# Changing a minibinder against a Massilia 3'-5' exoribonuclease

Our starting design was a 91-residue minibinder that lay against its target, a 3'-5' exoribonuclease from Massilia, through two helices and a paired strand. All the structures and binding outcomes here were predicted by a computational model, not measured.

The starting design: LPSTKDLFILFGLLFEYVTDESDFVVVYEPKVNKNLSEEQREEIAEILERNGIDADEVFGAIDGFDEDDDEDEKDAAAEKILDLLKDFVLR

The target: MLIFLDTEFTSLEEPYLVSAGLVAGDRELYFELAGVSPEICSPFVQTTVLPLLGGPVLEPIEVSRQLAKFLESCSPSVTFFCDAPSYDIVLLTPFLPSDLRWKFAVPSFRDHPSEQFFNQTQEEAFANGLRRHHALDDAKALAAAWAKVDLP

Here is the predicted structure of the unmutated complex.
């Protein structure tokens, strides 16, 4: 099963999960982590990510519970579709069910027209109301762009 | 807040990735890394110990299967390692 995933995190140097968005068809999950101080966020995150936050704010154990519930239909395995999997997956994995078999998929285009179309579709989603640098809306933009590339 | 730098280092050492490419996507499947050097094992042990994770249990999972074993046994090793790493975040 393919799930579109985006995370926002505090900085590249000391990355703590701020928020995550997951999209699976018409289903979605969004949460923000409790206990993240603005002071540990990079200037970019402070100005572009934090103003878009609005809850729900969850403690780590509740994040794990909600992820387990969201993913329970993904037996026996899931593929997370991500732009930047090195951060998204590592930051999310400790909250995932340990018995979940997961892979990650990264967009990789061998031809520039397909890559441009994928990127333009994401830009159209943001122009039409999705909030860039909001984890759920970034995941929705990925899902919209992939749906258009994957169609005949 | 727990240090996620240690988590990133552990993921880079404990897992390697098998790739599957298509026209528009590369899929990465994580596998438990069986090719750890002694220096890497010492680094893993130090990180696990300073985070209160039992290194003997992690290495038991790594060393407890062979490359020839079926995928279910390899998946069980990965599950055990991930389960031990959860204490890292949920404490």
């Amino acid at each position: 099963m393919l799930i579109f995933l985006d995370t926002e995190f505090t900085s590249l140097e000391e990355p703590y999960l701020v928020s995550a968005g997951l999209v699976a068809g018409d289903r979605e999950l969004y949460f923000e982590l409790a206990g993240v101080s603005p002071e540990i966020c990079s200037p970019f995150v402070q100005t572009t990510v934090l103003p878009l936050l609005g809850g729900p704010v969850l403690e780590p154990i509740e994040v794990s519970r909600q992820l387990a519930k969201f993913l329970e239909s993904c037996s026996p395995s899931v593929t997370f579709f991500c732009d930047a999997p090195s951060y998204d997956i590592v930051l999310l994995t400790p909250f995932l069910p340990s018995d979940l078999r997961w892979k990650f998929a990264v967009p990789s285009f061998r031809d520039h027209p397909s890559e441009q179309f994928f990127n333009q579709t994401q830009e159209e989603a943001f122009a039409n109301g999705l909030r860039r640098h909001h984890a759920l809306d970034d995941a929705k933009a990925l899902a919209a762009a992939w749906a258009k590339v994957d169609l005949p | 807040l727990p240090s996620t730098k240690d988590l990133f280092i552990l993921f880079g050492l404990l897992f390697e990735y098998v790739t599957d490419e298509s026209d528009f996507v590369v899929v990465y499947e994580p596998k438990v890394n069986k090719n750890l050097s002694e220096e890497q094992r010492e680094e893993i042990a130090e990180i696990l110990e300073r985070n209160g994770i039992d290194a003997d249990e992690v290495f038991g999972a790594i060393d407890g299967f062979d490359e020839d074993d079926d995928e279910d046994e390899k998946d069980a090793a990965a599950e055990k390692i991930l389960d031990l790493l959860k204490d890292f975040v949920l404490r």

The binder's first helix rested on target Pro15, Tyr87 and Val90, while its second strand made backbone hydrogen bonds with target Phe104 and Val106. Its fourth helix ran past target Pro94 to Arg101. Each variant was made from, and compared with, the best design so far, which we'll call the template.

## S3F and T4E

With S3F and T4E, the variant was expected to be a weaker binder. Binder Phe3, in the opening loop, found no steady contact. In the first helix, glutamate lost Thr4's hydrogen bond to the target Pro15 backbone and its contact with Leu91, a plausible cost, though either change could have been responsible.

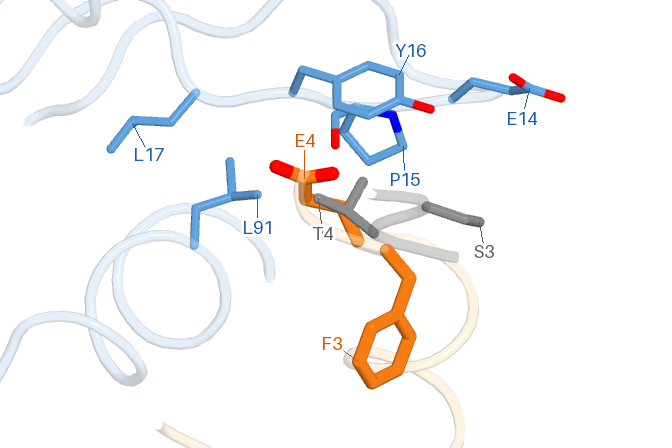
S3F and T4E near target Pro15, Tyr16 and Leu91, with old side chains gray, new ones orange and target residues blue. The close-ups each come from a single predicted structure, whose polar contacts are dashed; the discussion ignores those that don't recur across predictions.

## S3M

S3M left predicted binding about the same. Methionine, like serine, only grazed target Tyr16, so its greasy length apparently went unused.

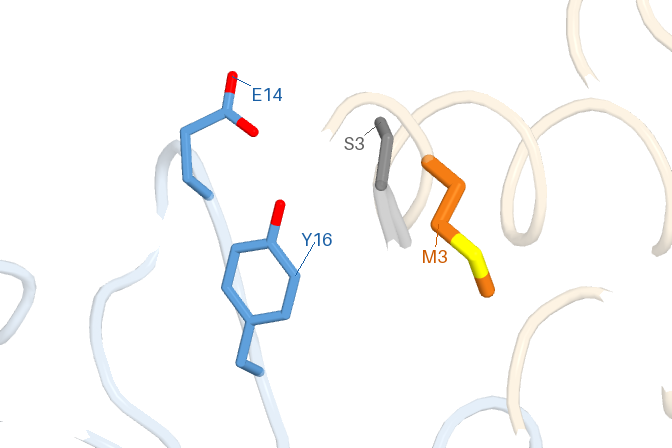
S3M beside target Glu14 and Tyr16.

## Y17F

The Y17F variant was expected to bind about as well as the template. Either ring, on the binder's first strand, lay against target Phe104, suggesting that the hydroxyl mattered little.

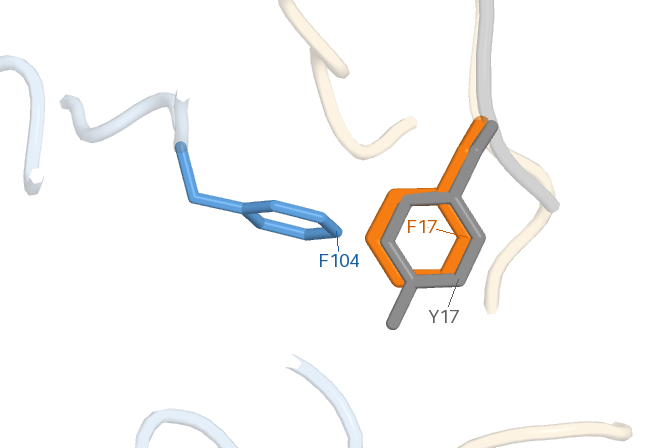
Y17F beside target Phe104.

## D75E

In the fourth helix, D75E made no real difference to expected binding. The longer acid kept the salt bridge to target Arg101, which seemed to accept either reach.

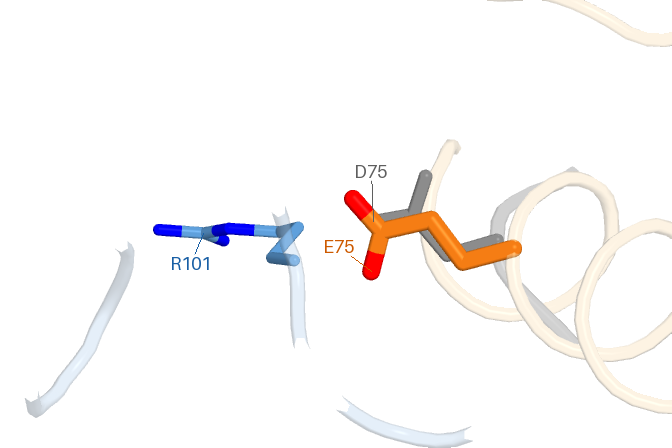
D75E beside target Arg101.

## L7I and F24L

For L7I with F24L, a weaker binder was predicted. Binder Leu7, in the first helix, had covered target Val90 and Pro94; isoleucine, branching nearer the backbone, merely brushed Val90. At loop position 24, leucine kept target Phe109 and Trp146 but exchanged Ser114 and Val149 for His112. Poorer fit at either site could explain it.

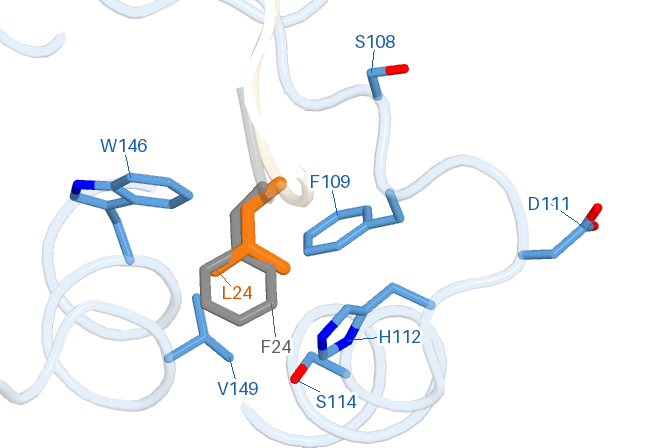
F24L among target Phe109, His112, Trp146 and Val149.

## F24H and V25M

Together, F24H and V25M were expected to make a stronger binder, and this became the template. Histidine, another flat ring, preserved phenylalanine's contacts. On the second strand, methionine kept target Trp146, traded Ala105 and Val106 for Phe81, and added a backbone hydrogen bond with Ser108. Its reach may have helped, but neither change was tested alone.

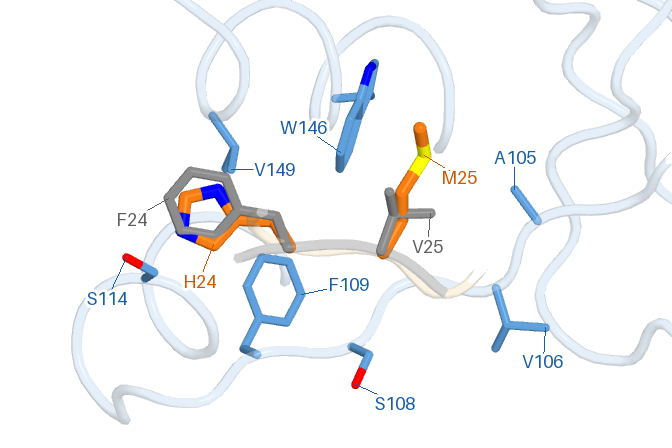
F24H and V25M near target Ser108, Phe109 and Trp146.

## F8W and H24I

Combining F8W with H24I gave a weaker predicted binder. In the first helix, tryptophan hydrogen-bonded to the target Ser86 backbone but lost Leu91. Binder Ile24 swapped target Val149 for Asp150, and binder Met25 left target Phe81. The new bonding perhaps could not repay the lost hydrophobic packing.

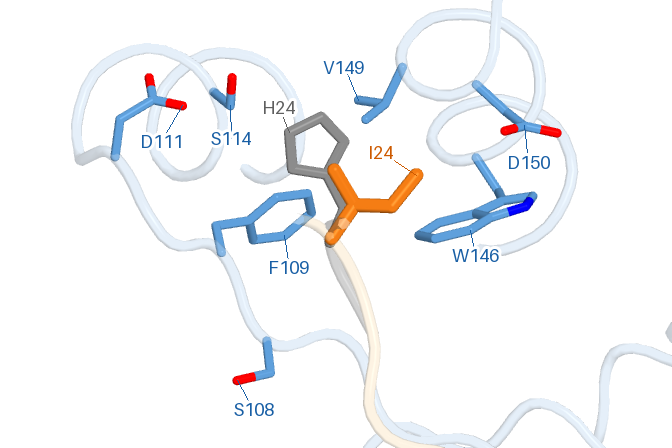
H24I among target Phe109, Trp146, Val149 and Asp150.

## D75T and L90F

The variant carrying D75T and L90F was also expected to bind more weakly. Threonine replaced the salt bridge to target Arg101 with a hydrogen bond. In the binder's tail, phenylalanine kept target Pro60 and exchanged Phe95 for Ile61. Losing the charge was a plausible cause, though this pair alone could not establish that.

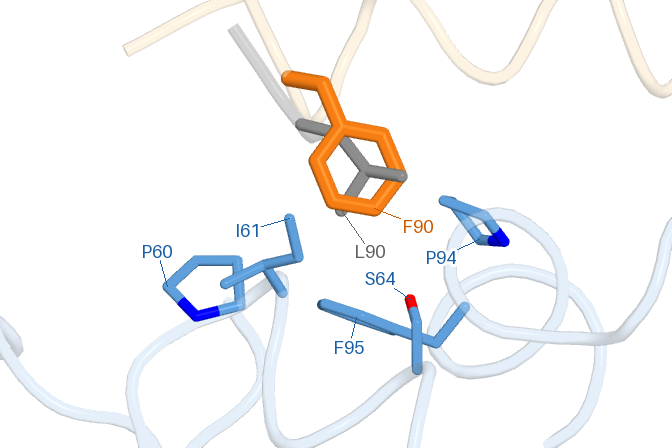
L90F near target Pro60, Ile61 and Phe95.

## F8L and E29Y

For F8L with E29Y, the expectation was a weaker binder. Leucine held target Tyr87 and Val90 but no longer reached Pro15 or Leu91. On the second strand, tyrosine touched target Lys103 as glutamate had, without the complementary charge. Both replacements of binder Phe8 had now lost target Leu91, hinting that phenylalanine fitted best, although each came with another change.

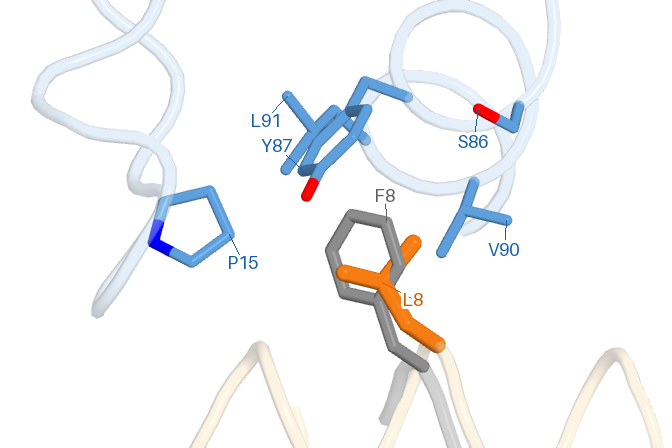
F8L among target Pro15, Tyr87, Val90 and Leu91.

## E79F

By itself, E79F was expected to give neither a stronger nor a weaker binder. It removed a fourth-helix negative charge near target Asp99 and added contact with Leu100. That sounded helpful, but it was apparently not enough, and the template stayed.

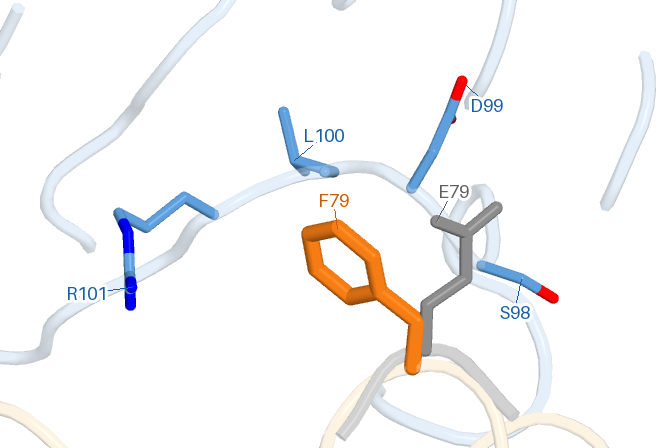
E79F beside target Ser98, Asp99, Leu100 and Arg101.

## M25T and E79T

With M25T and E79T, predicted binding held level. Binder Thr25 lost target Phe81 and the Ser108 bond. Binder Thr79 gained hydrogen bonds to target Arg101 and the Ser98 backbone, while binder Asp75 lost its salt bridge. Gains and losses may have cancelled, or methionine's reach may not have been essential.

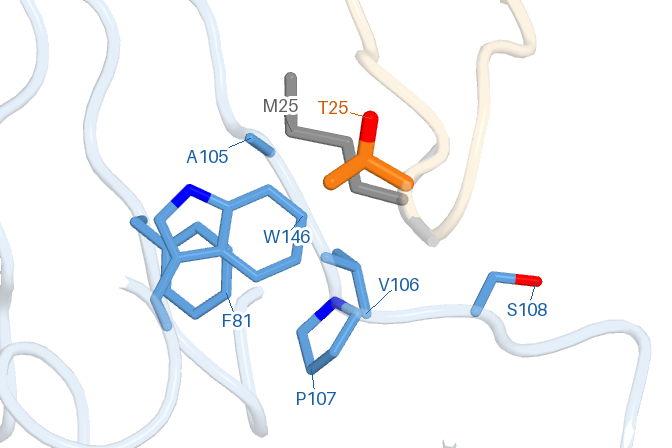
M25T near target Phe81, Ser108 and Trp146.

## E79F and L82F

Pairing E79F with L82F was expected to yield a stronger binder, and both entered the template. In the fourth helix, Leu82 had only skimmed target Thr93, Ser98 and Trp102; the larger ring settled against Thr93 and Trp102. Binder Phe79 lay along target Ser98 to Arg101. Since E79F alone had been neutral, L82F probably made the difference, by itself or in concert with Phe79.

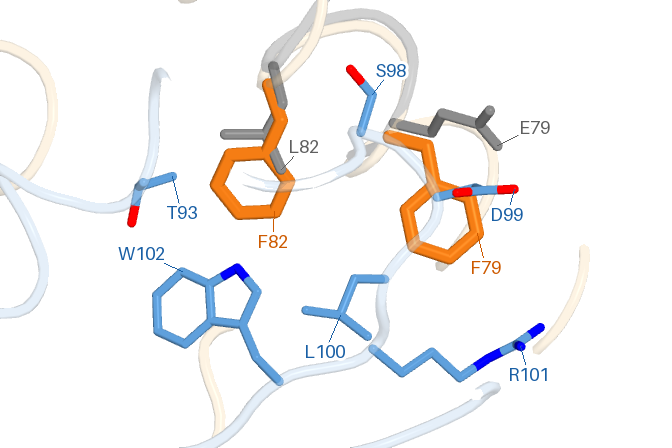
E79F and L82F near target Thr93, Ser98, Arg101 and Trp102.

## L90F

On its own, L90F produced a stronger predicted binder and was carried forward. In this template, leucine touched only target Pro60, whereas phenylalanine spanned the hydrophobic patch of Pro60, Ile61 and Phe95. Recall its earlier pairing: D75T now looked the likelier liability, although the template had also changed.

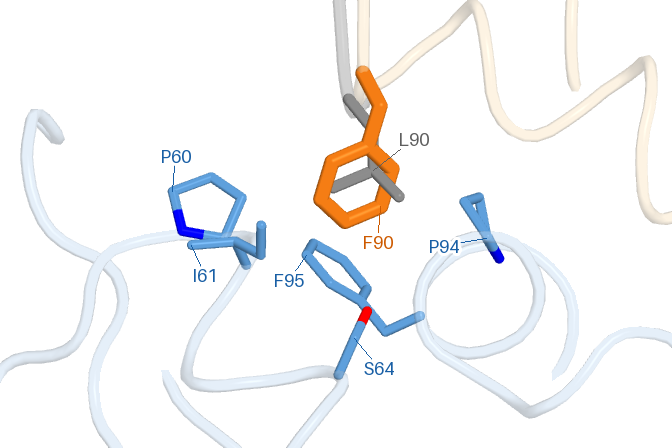
L90F beside target Pro60, Ile61 and Phe95.

## D75Y

With D75Y, the variant was expected to be a much weaker binder. Tyrosine still touched target Arg101 but could not form the salt bridge, and binder Phe79 shifted from target Ser98 and Asp99 to Trp102. Lost charge and added bulk probably both counted.

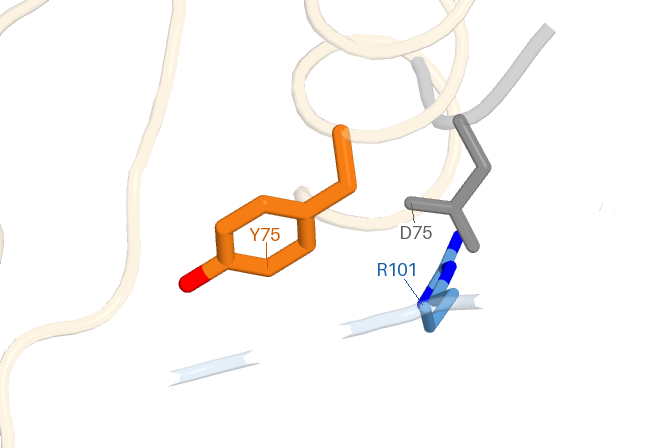
D75Y beside target Arg101.

## S3I and P30W

From S3I with P30W, a far weaker binder was expected. Isoleucine barely reached target Tyr16, and tryptophan, on the second strand, met target Trp102 as proline had. Those contacts explained little. Elsewhere, target Arg101 lost its salt bridge with binder Asp72 and its packing with binder Asp75, so replacing the compact, rigid proline may have disturbed that region.

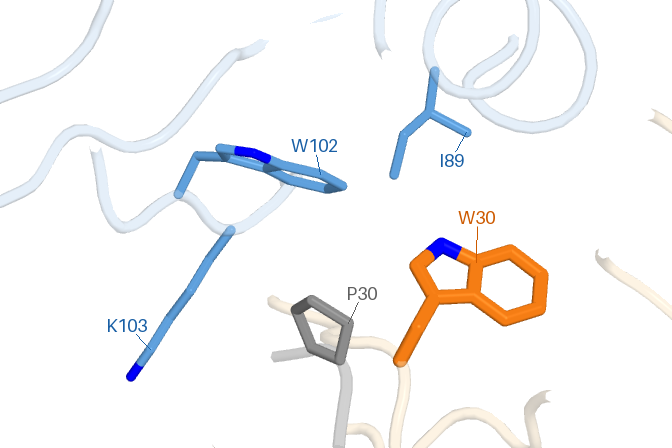
P30W near target Ile89, Trp102 and Lys103.

## F24H, V25M, E79F, L82F and L90F together

The best design carried these five changes and was expected to be a much stronger binder than the start, with a confidently predicted interface.

Its sequence: LPSTKDLFILFGLLFEYVTDESDHMVVYEPKVNKNLSEEQREEIAEILERNGIDADEVFGAIDGFDEDDDEDEKDAAAFKIFDLLKDFVFR

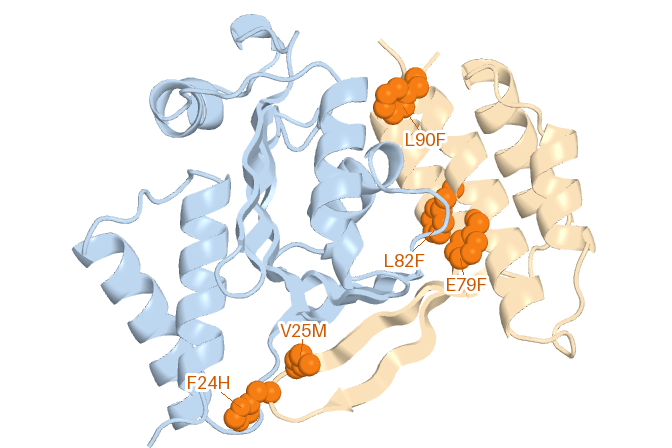
The final complex, with the target pale blue, the binder pale orange and changed side chains as orange spheres.

So what did this target want? The predictions favored a binder strand paired through Val26 and Tyr28 with target Val106 and Phe104, alongside a hydrophobic helix face of binder Leu7, Phe8 and Phe11 over target Val90. They favored a flat ring at binder position 24 with methionine at 25, near target Trp146. They also favored phenylalanine at 82 against target Thr93 and Trp102, accompanied by another at 79, and phenylalanine at 90 across target Pro60, Ile61 and Phe95. Either acid at binder position 75 suited target Arg101.

The clearest thing to avoid was tyrosine in place of that acid. With less certainty, because the changes came in pairs, the predictions also argued against glutamate at binder position 4, isoleucine at 7, resizing Phe8, aliphatic side chains at 24 and tryptophan at 30.